The starting design was a 92-residue helical minibinder set against a tail fiber assembly protein from Yersiniaceae.

Target: MDYMFNAKNASFYPLVMKEDYEASGTWPADGVLVDEDVFKTFIGQAPPGKMRGADEKGYPAWVDIPPPPPPTHEQRVSSAGYQREQWLTKAGLTIGPLQDAVDLDIATEEERTRLTEWKQFRVAVYRIAPTLAPDIDWPEPPRGFE

Starting binder: SEEELKKLMDLTKDIFKNVVLNRLIYEEGMSEEDAKKIAEEKAEEFYKSMEEIAKKKPEESSLIIQVFKDNAKQEFQQQARYYGLDPSAFNN

Folding the sequences together gives this model.
């Protein structure tokens, strides 16, 4: 079986599906034709520090892994939102048993102090606005998170 | 074989699900719970499309679905590098 290789996305397109790709407008008409042996080689394990890319003629080749692109503002905001949600969840899981100990009047003085610290942390995290990324002043979690 | 094709389709679906999940979480800021639900729905739709290919092109479907697996794996690896995940999670 033969494949079209698209240098732009380093991907293979089976010739037997050409009509399907053309119907969806995704056939790489400017690609290069490669055989099954080339396909099997380049879907396999890359050498250390390498990834699949293309040579100057558009054929599959092992290339150096590029540094990741810097995140966009939208991606920074999304990551901040995810981090905020993770911290709110972790704080809730920590606060729950401490609050139970206080409510049952069996909390130690240390547990009462930890409860106050985690509640303060949770309020600070709740007030974070992810849209201000990357200019976010993240509160530090209380020591002894376990 | 039919058993091997099913295993390939299941693996491909799982990789695709994770690609969608990572996009929803890291690019769109969706909660993990909501993202999992949508990613599962999208993965089931994709699985149905692979079933249609297996029906239409039974002699070529294994290689075609192997291309789908490779494309999904490549996209996951790019996400992993960008978001700091383990890029080798689906290298098997």
């Amino acid at each position: 079986m033969d494949y079209m290789f698209n240098a732009k996305n380093a991907s293979f397109y089976p010739l037997v599906m050409k009509e399907d790709y053309e119907a969806s407008g995704t056939w790489p008409a400017d690609g290069v034709l490669v055989d099954e042996d080339v396909f099997k080689t380049f879907i396999g394990q890359a050498p250390p520090g390498k990834m699949r890319g293309a040579d100057e003629k558009g054929y599959p080749a092992w290339v150096d892994i590029p540094p990741p692109p810097p995140p966009t503002h939208e991606q920074r905001v999304s990551s901040a939102g995810y981090q905020r949600e993770q911290w709110l969840t972790k704080a809730g899981l920590t606060i729950g048993p401490l609050q139970d100990a206080v409510d049952l009047d069996i909390a130690t003085e240390e547990e009462r102090t930890r409860l106050t610290e985690w509640k303060q942390f949770r309020v600070a995290v709740y007030r974070i606005a992810p849209t201000l990324a990357p200019d976010i002043d993240w509160p530090e979690p209380p020591r002894g998170f376990e | 074989s039919e058993e091997e094709l099913k295993k390939l389709m299941d693996l491909t679906k799982d990789i695709f699900k994770n690609v969608v999940l990572n996009r929803l979480i890291y690019e769109e800021g969706m909660s993990e719970e909501d993202a999992k639900k949508i990613a599962e729905e999208k993965a089931e739709e994709f699985y149905k499309s692979m079933e249609e290919i297996a029906k239409k092109k039974p002699e070529e479907s294994s290689l075609i679905i192997q291309v789908f697996k490779d494309n999904a794996k490549q996209e996951f690896q790019q996400q992993a590098r960008y978001y700091g995940l383990d890029p080798s999670a689906f290298n098997n």

The binder's third helix supplied most of the interface. It crossed a hydrophobic patch on the target (Met1, Pro14, Val16, Met17, Phe39, Ile43), passed target Arg52 and reached a proline-rich stretch. All structures were computed, and every effect on binding was a computational judgment drawn from how the predicted interface scored, with nothing measured.

## Candidate 1: L63M

L63M scored about level with the starting design and was not kept. In helix 3, Leu63 had rested against target Met1. Methionine also reached Glu36 and Phe39, but that wider reach brought no clear benefit.

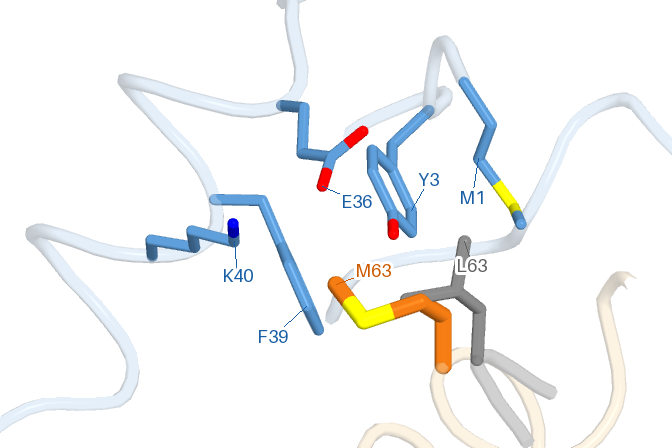
L63M, with the old side chain gray, the new one orange, and target Met1, Glu36 and Phe39 among the blue residues. In every panel, a dashed line is a polar contact in that particular model; the discussion ignores those that don't recur across predictions.

## Candidate 2: E27D

Shortening a helix 1 acid with E27D left the modelled interface essentially as good as before. A hydrogen bond from the binder's backbone to target Ser78 gave way to one with target Gln75, apparently an even trade. Glu27 stayed.

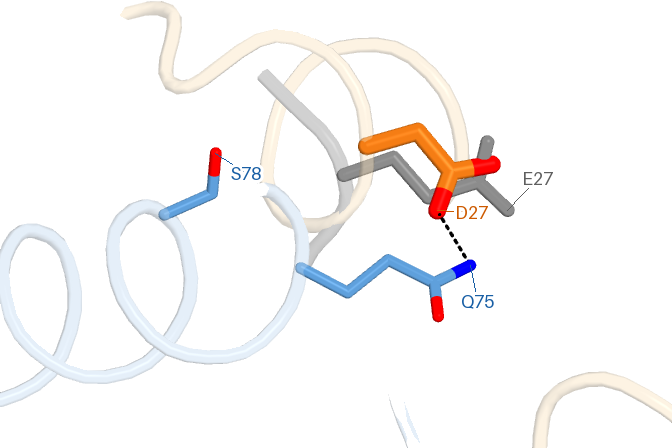
E27D beside target Gln75 and Ser78.

## Candidate 3: R81I and Y82K

Together, R81I and Y82K scored above the starting design, and both were carried forward. Late in helix 3, Arg81 had only grazed target Ile65 and Pro68, whereas isoleucine settled against Met51, Ile65 and Pro66. Binder Tyr82 had lain along target Pro69 to Pro71 and hydrogen-bonded to Pro70, Thr72 and Gln75; lysine merely brushed Pro69.

Helix 1 lost its contacts, while binder Asn71 gained a hydrogen bond to the backbone of target Phe12. Isoleucine plausibly suited its nonpolar neighbors better than arginine, but neither substitution was tested alone.

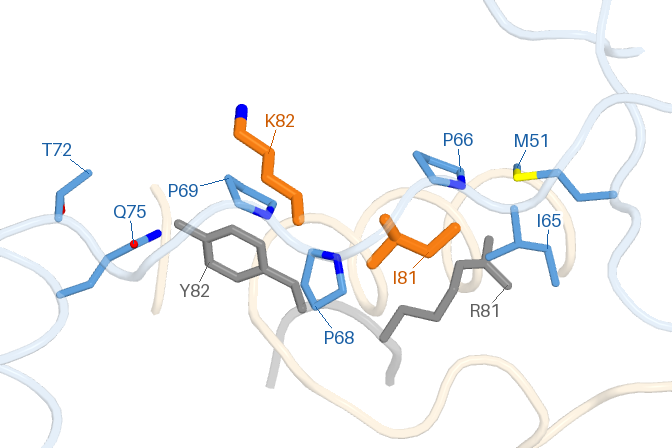
R81I and Y82K with target Met51, Ile65, Pro66, Pro69 and Gln75.

## Candidate 4: V67A

V67A was predicted to stabilize the complex and joined the best design so far. Midway along helix 3, alanine touched target Pro14 and Phe39 just as valine had. The smaller side chain may have let the helix seat better: binder Ile53 now met target Met17, and binder Glu60 and Ile64 met Met1, although binder Lys57 lost its salt bridge to target Asp20.

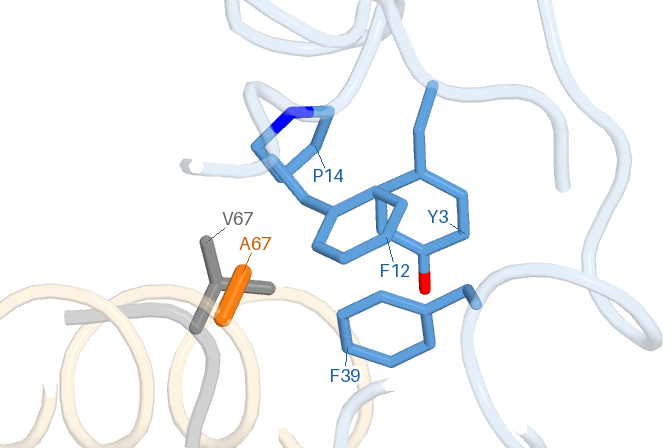
V67A among target Tyr3, Phe12, Pro14 and Phe39.

## Candidate 5: N71F and Q74D

The pair N71F and Q74D scored far below the best design so far and was dropped. In helix 3, Asn71 had hydrogen-bonded to the backbone of target Phe12, and Gln74 to both the backbone and side chain of target Arg52. The variant could not be placed reliably. Losing those amide groups was a plausible cause, though their separate roles were unresolved here.

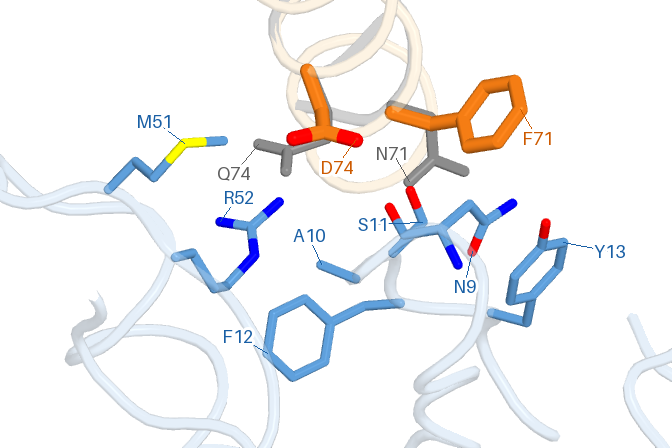
N71F and Q74D laid onto the earlier design's pose, near target Phe12 and Arg52.

## Candidate 6: L63Y and I64M

With L63Y and I64M, the modelled interface deteriorated sharply, and neither was retained. Binder Tyr63 kept target Met1 but lost Glu36. Binder Ile64 had nestled among target Met1, Pro14, Val16 and Met17, while methionine touched only Met17. Poorer packing early in helix 3 probably outweighed contacts gained further along, but either substitution could have been responsible.

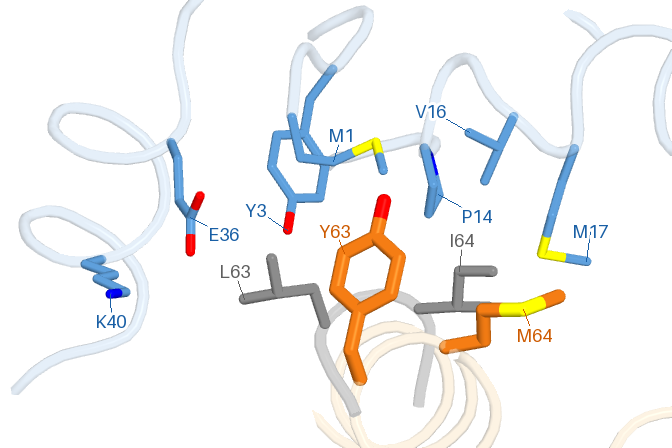
L63Y and I64M facing target Met1, Pro14, Val16, Met17 and Glu36.

## Candidate 7: Q74D

On its own, Q74D was predicted to destabilize the complex severely, so Gln74 remained. No dependable pose emerged to compare with glutamine's hydrogen bonds to target Arg52. An acid near arginine might look attractive, but aspartate is shorter and lacks glutamine's hydrogen-bond donor, so reach or donation likely mattered more than charge.

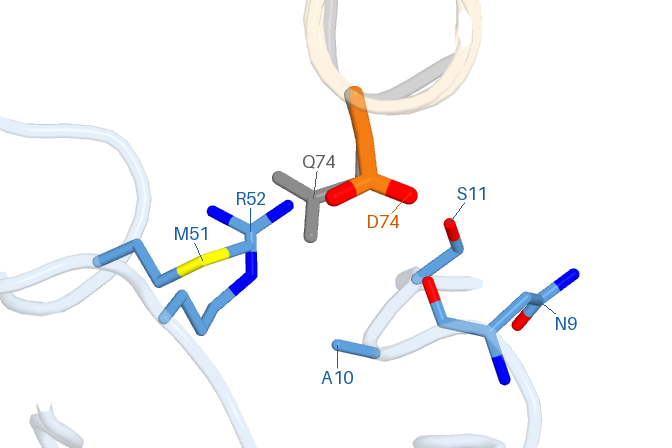
Q74D superimposed on the earlier design's pose, with target Ala10, Met51 and Arg52.

## Candidate 8: Q66L

The modelled interface improved with Q66L, which was adopted. Gln66 in helix 3 had leaned on target Phe39; leucine kept that contact and added Ile43. A nonpolar side chain presumably matched this greasy surface better, even though binder Gln74 lost its bond to the backbone of target Arg52.

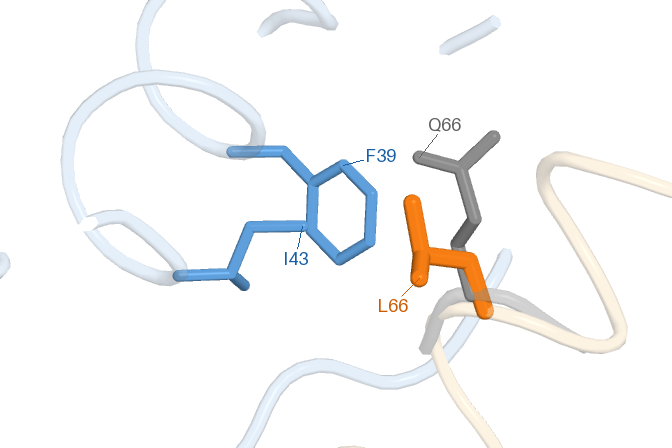
Q66L next to target Phe39 and Ile43.

## Candidate 9: A67Y

A67Y scored far below the best design so far and was discarded. Binder Ala67 had fitted against target Pro14 and Phe39, but with tyrosine the binder's placement became uncertain. Since even valine had scored below alanine, there was probably too little room for a ring.

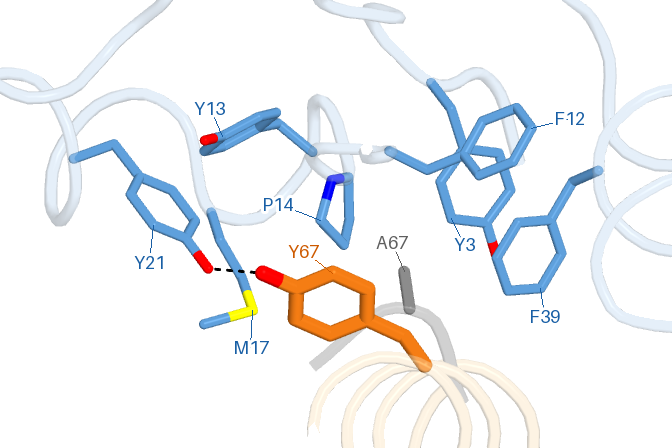
A67Y with target Tyr3, Phe12, Pro14 and Phe39.

## Candidate 10: E60W and Q74E

Combining E60W with Q74E was predicted to destabilize the complex greatly, and both were set aside. Glu60, early in helix 3, had contacted target Met1 and Val16, while binder Gln74 had hydrogen-bonded to target Arg52. The variant gave no trustworthy pose. This echoed the earlier acid at position 74, although the bulky tryptophan could also have contributed.

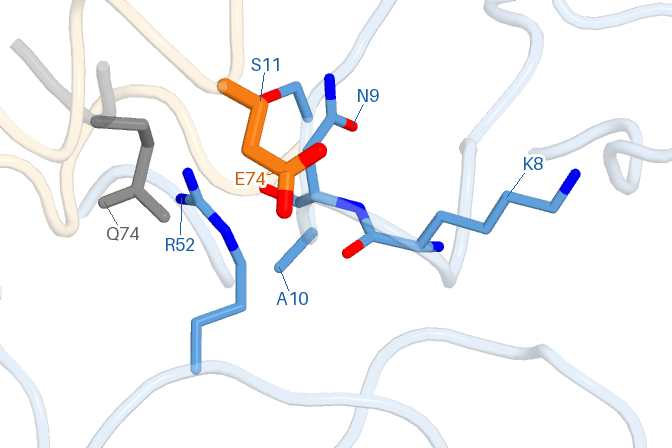
Q74E laid onto the earlier design's pose, near target Ala10, Ser11 and Arg52.

## Candidate 11: K42E

The charge reversal K42E made no appreciable difference to the modelled interface and was not taken up. Neither lysine nor glutamate at this helix 2 position held a consistent contact with the target.

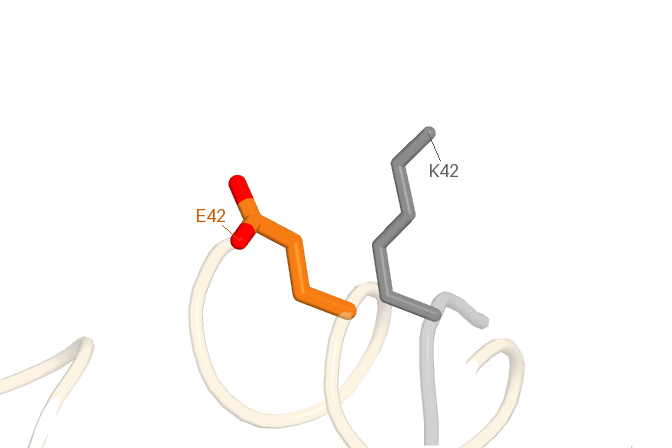
K42E, with no target residue close enough to draw.

## Candidate 12: V20L

V20L scored on a par with the best design so far, which kept Val20. This helix 1 position made no lasting target contact before or after, so the added bulk presumably had nothing to engage across the interface.

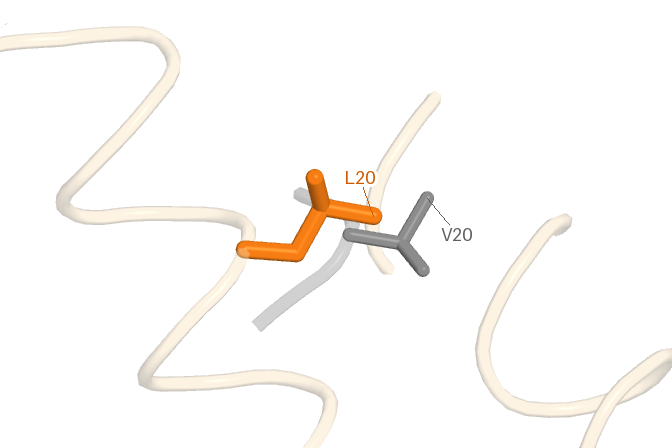
V20L, with no target residue within drawing range.

## Candidate 13: L66Y

L66Y caused the modelled interface to deteriorate markedly, and binder Leu66 was retained. Tyrosine still touched target Ile43 but lost Phe39, which both glutamine and leucine had contacted. Its large, rigid ring may have been unable to fit against that surface.

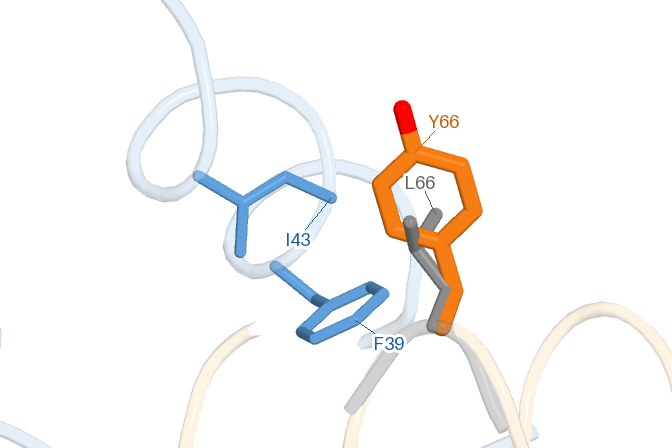
L66Y alongside target Phe39 and Ile43.

## Candidate 14: I53V

Predicted stability was roughly unchanged by I53V, so Ile53 stayed in helix 2. Valine still reached target Met17, suggesting that the smaller hydrophobic group sufficed. Binder Lys57 lost its hydrogen bond to the backbone of target Val16 at no evident cost.

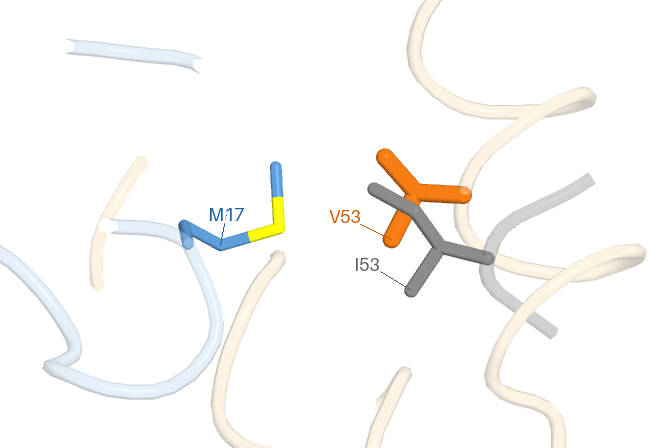
I53V beside target Met17.

## Candidate 15: D70S

D70S scored far above the best design so far and was carried forward. Asp70 in helix 3 had touched target Ile43 and formed a salt bridge with Arg52. Serine kept the Ile43 contact and hydrogen-bonded to Arg52 through both its own backbone and its hydroxyl.

Binder Gln74 regained its bond to the Arg52 backbone, and binder Asn71 and Gln77 picked up target Ser11 and Met51, respectively, while binder Leu66 released Ile43. The small, neutral side chain may have allowed a polar network worth more than the salt bridge.

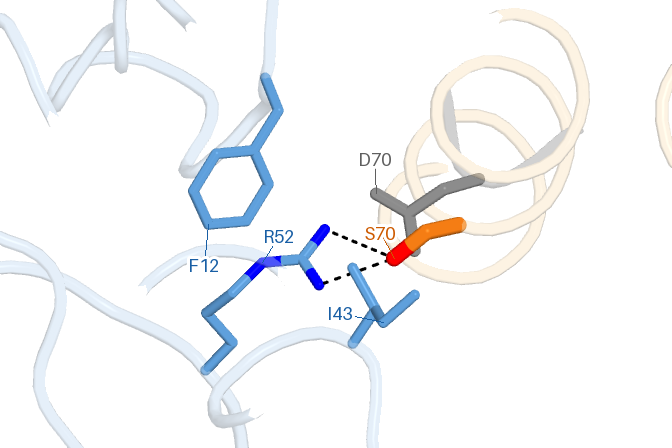
D70S with target Phe12, Ile43 and Arg52.

## Candidate 16: A67E

A67E was predicted to destabilize the complex substantially and was rejected. The binder took a different pose, in which its Glu67 kept target Phe39, lost Pro14, bonded to the Phe12 backbone and formed a salt bridge with Arg52. A long, charged side chain probably could not occupy alanine's tight nonpolar site, and the new contacts did not compensate.

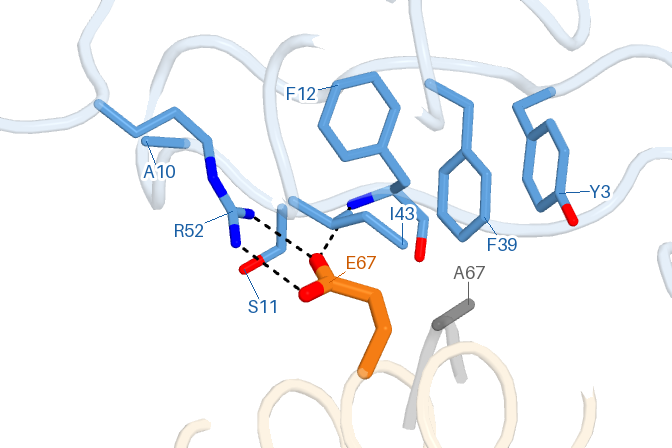
A67E among target Phe12, Phe39, Ile43 and Arg52.

## The final design and what the target favors

Candidate 15 was the best overall, carrying Q66L, V67A, D70S, R81I and Y82K. It scored far above the starting design, and its interface was predicted with confidence.

Final binder: SEEELKKLMDLTKDIFKNVVLNRLIYEEGMSEEDAKKIAEEKAEEFYKSMEEIAKKKPEESSLIILAFKSNAKQEFQQQAIKYGLDPSAFNN

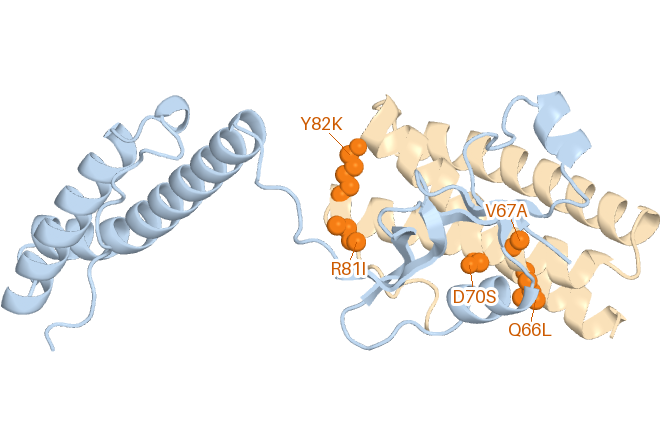
The whole final complex, with the target pale blue, the binder pale orange and side chains that differ from the start as orange spheres.

The predictions favored an interface carried by binder helix 3, with closely sized nonpolar side chains over the target's hydrophobic patch. Leu63 covered target Met1, Ile64 sat among Met1, Pro14, Val16 and Met17, Leu66 met Phe39, and the small Ala67 fitted against Pro14 and Phe39. From helix 2, either isoleucine or valine at position 53 served against target Met17.

Further along, the models preferred neutral hydrogen-bonding residues on the binder: Ser70 and Gln74 at target Arg52, with Asn71 at the Phe12 backbone. Binder Ile81 added nonpolar contact with target Met51 and Pro66. The evidence for positions 64, 71 and 81 came only from paired substitutions.

The predictions argued against tyrosine at binder positions 66 and 67, glutamate at 67, and aspartate at 70 or 74, despite the positive charge of target Arg52 nearby.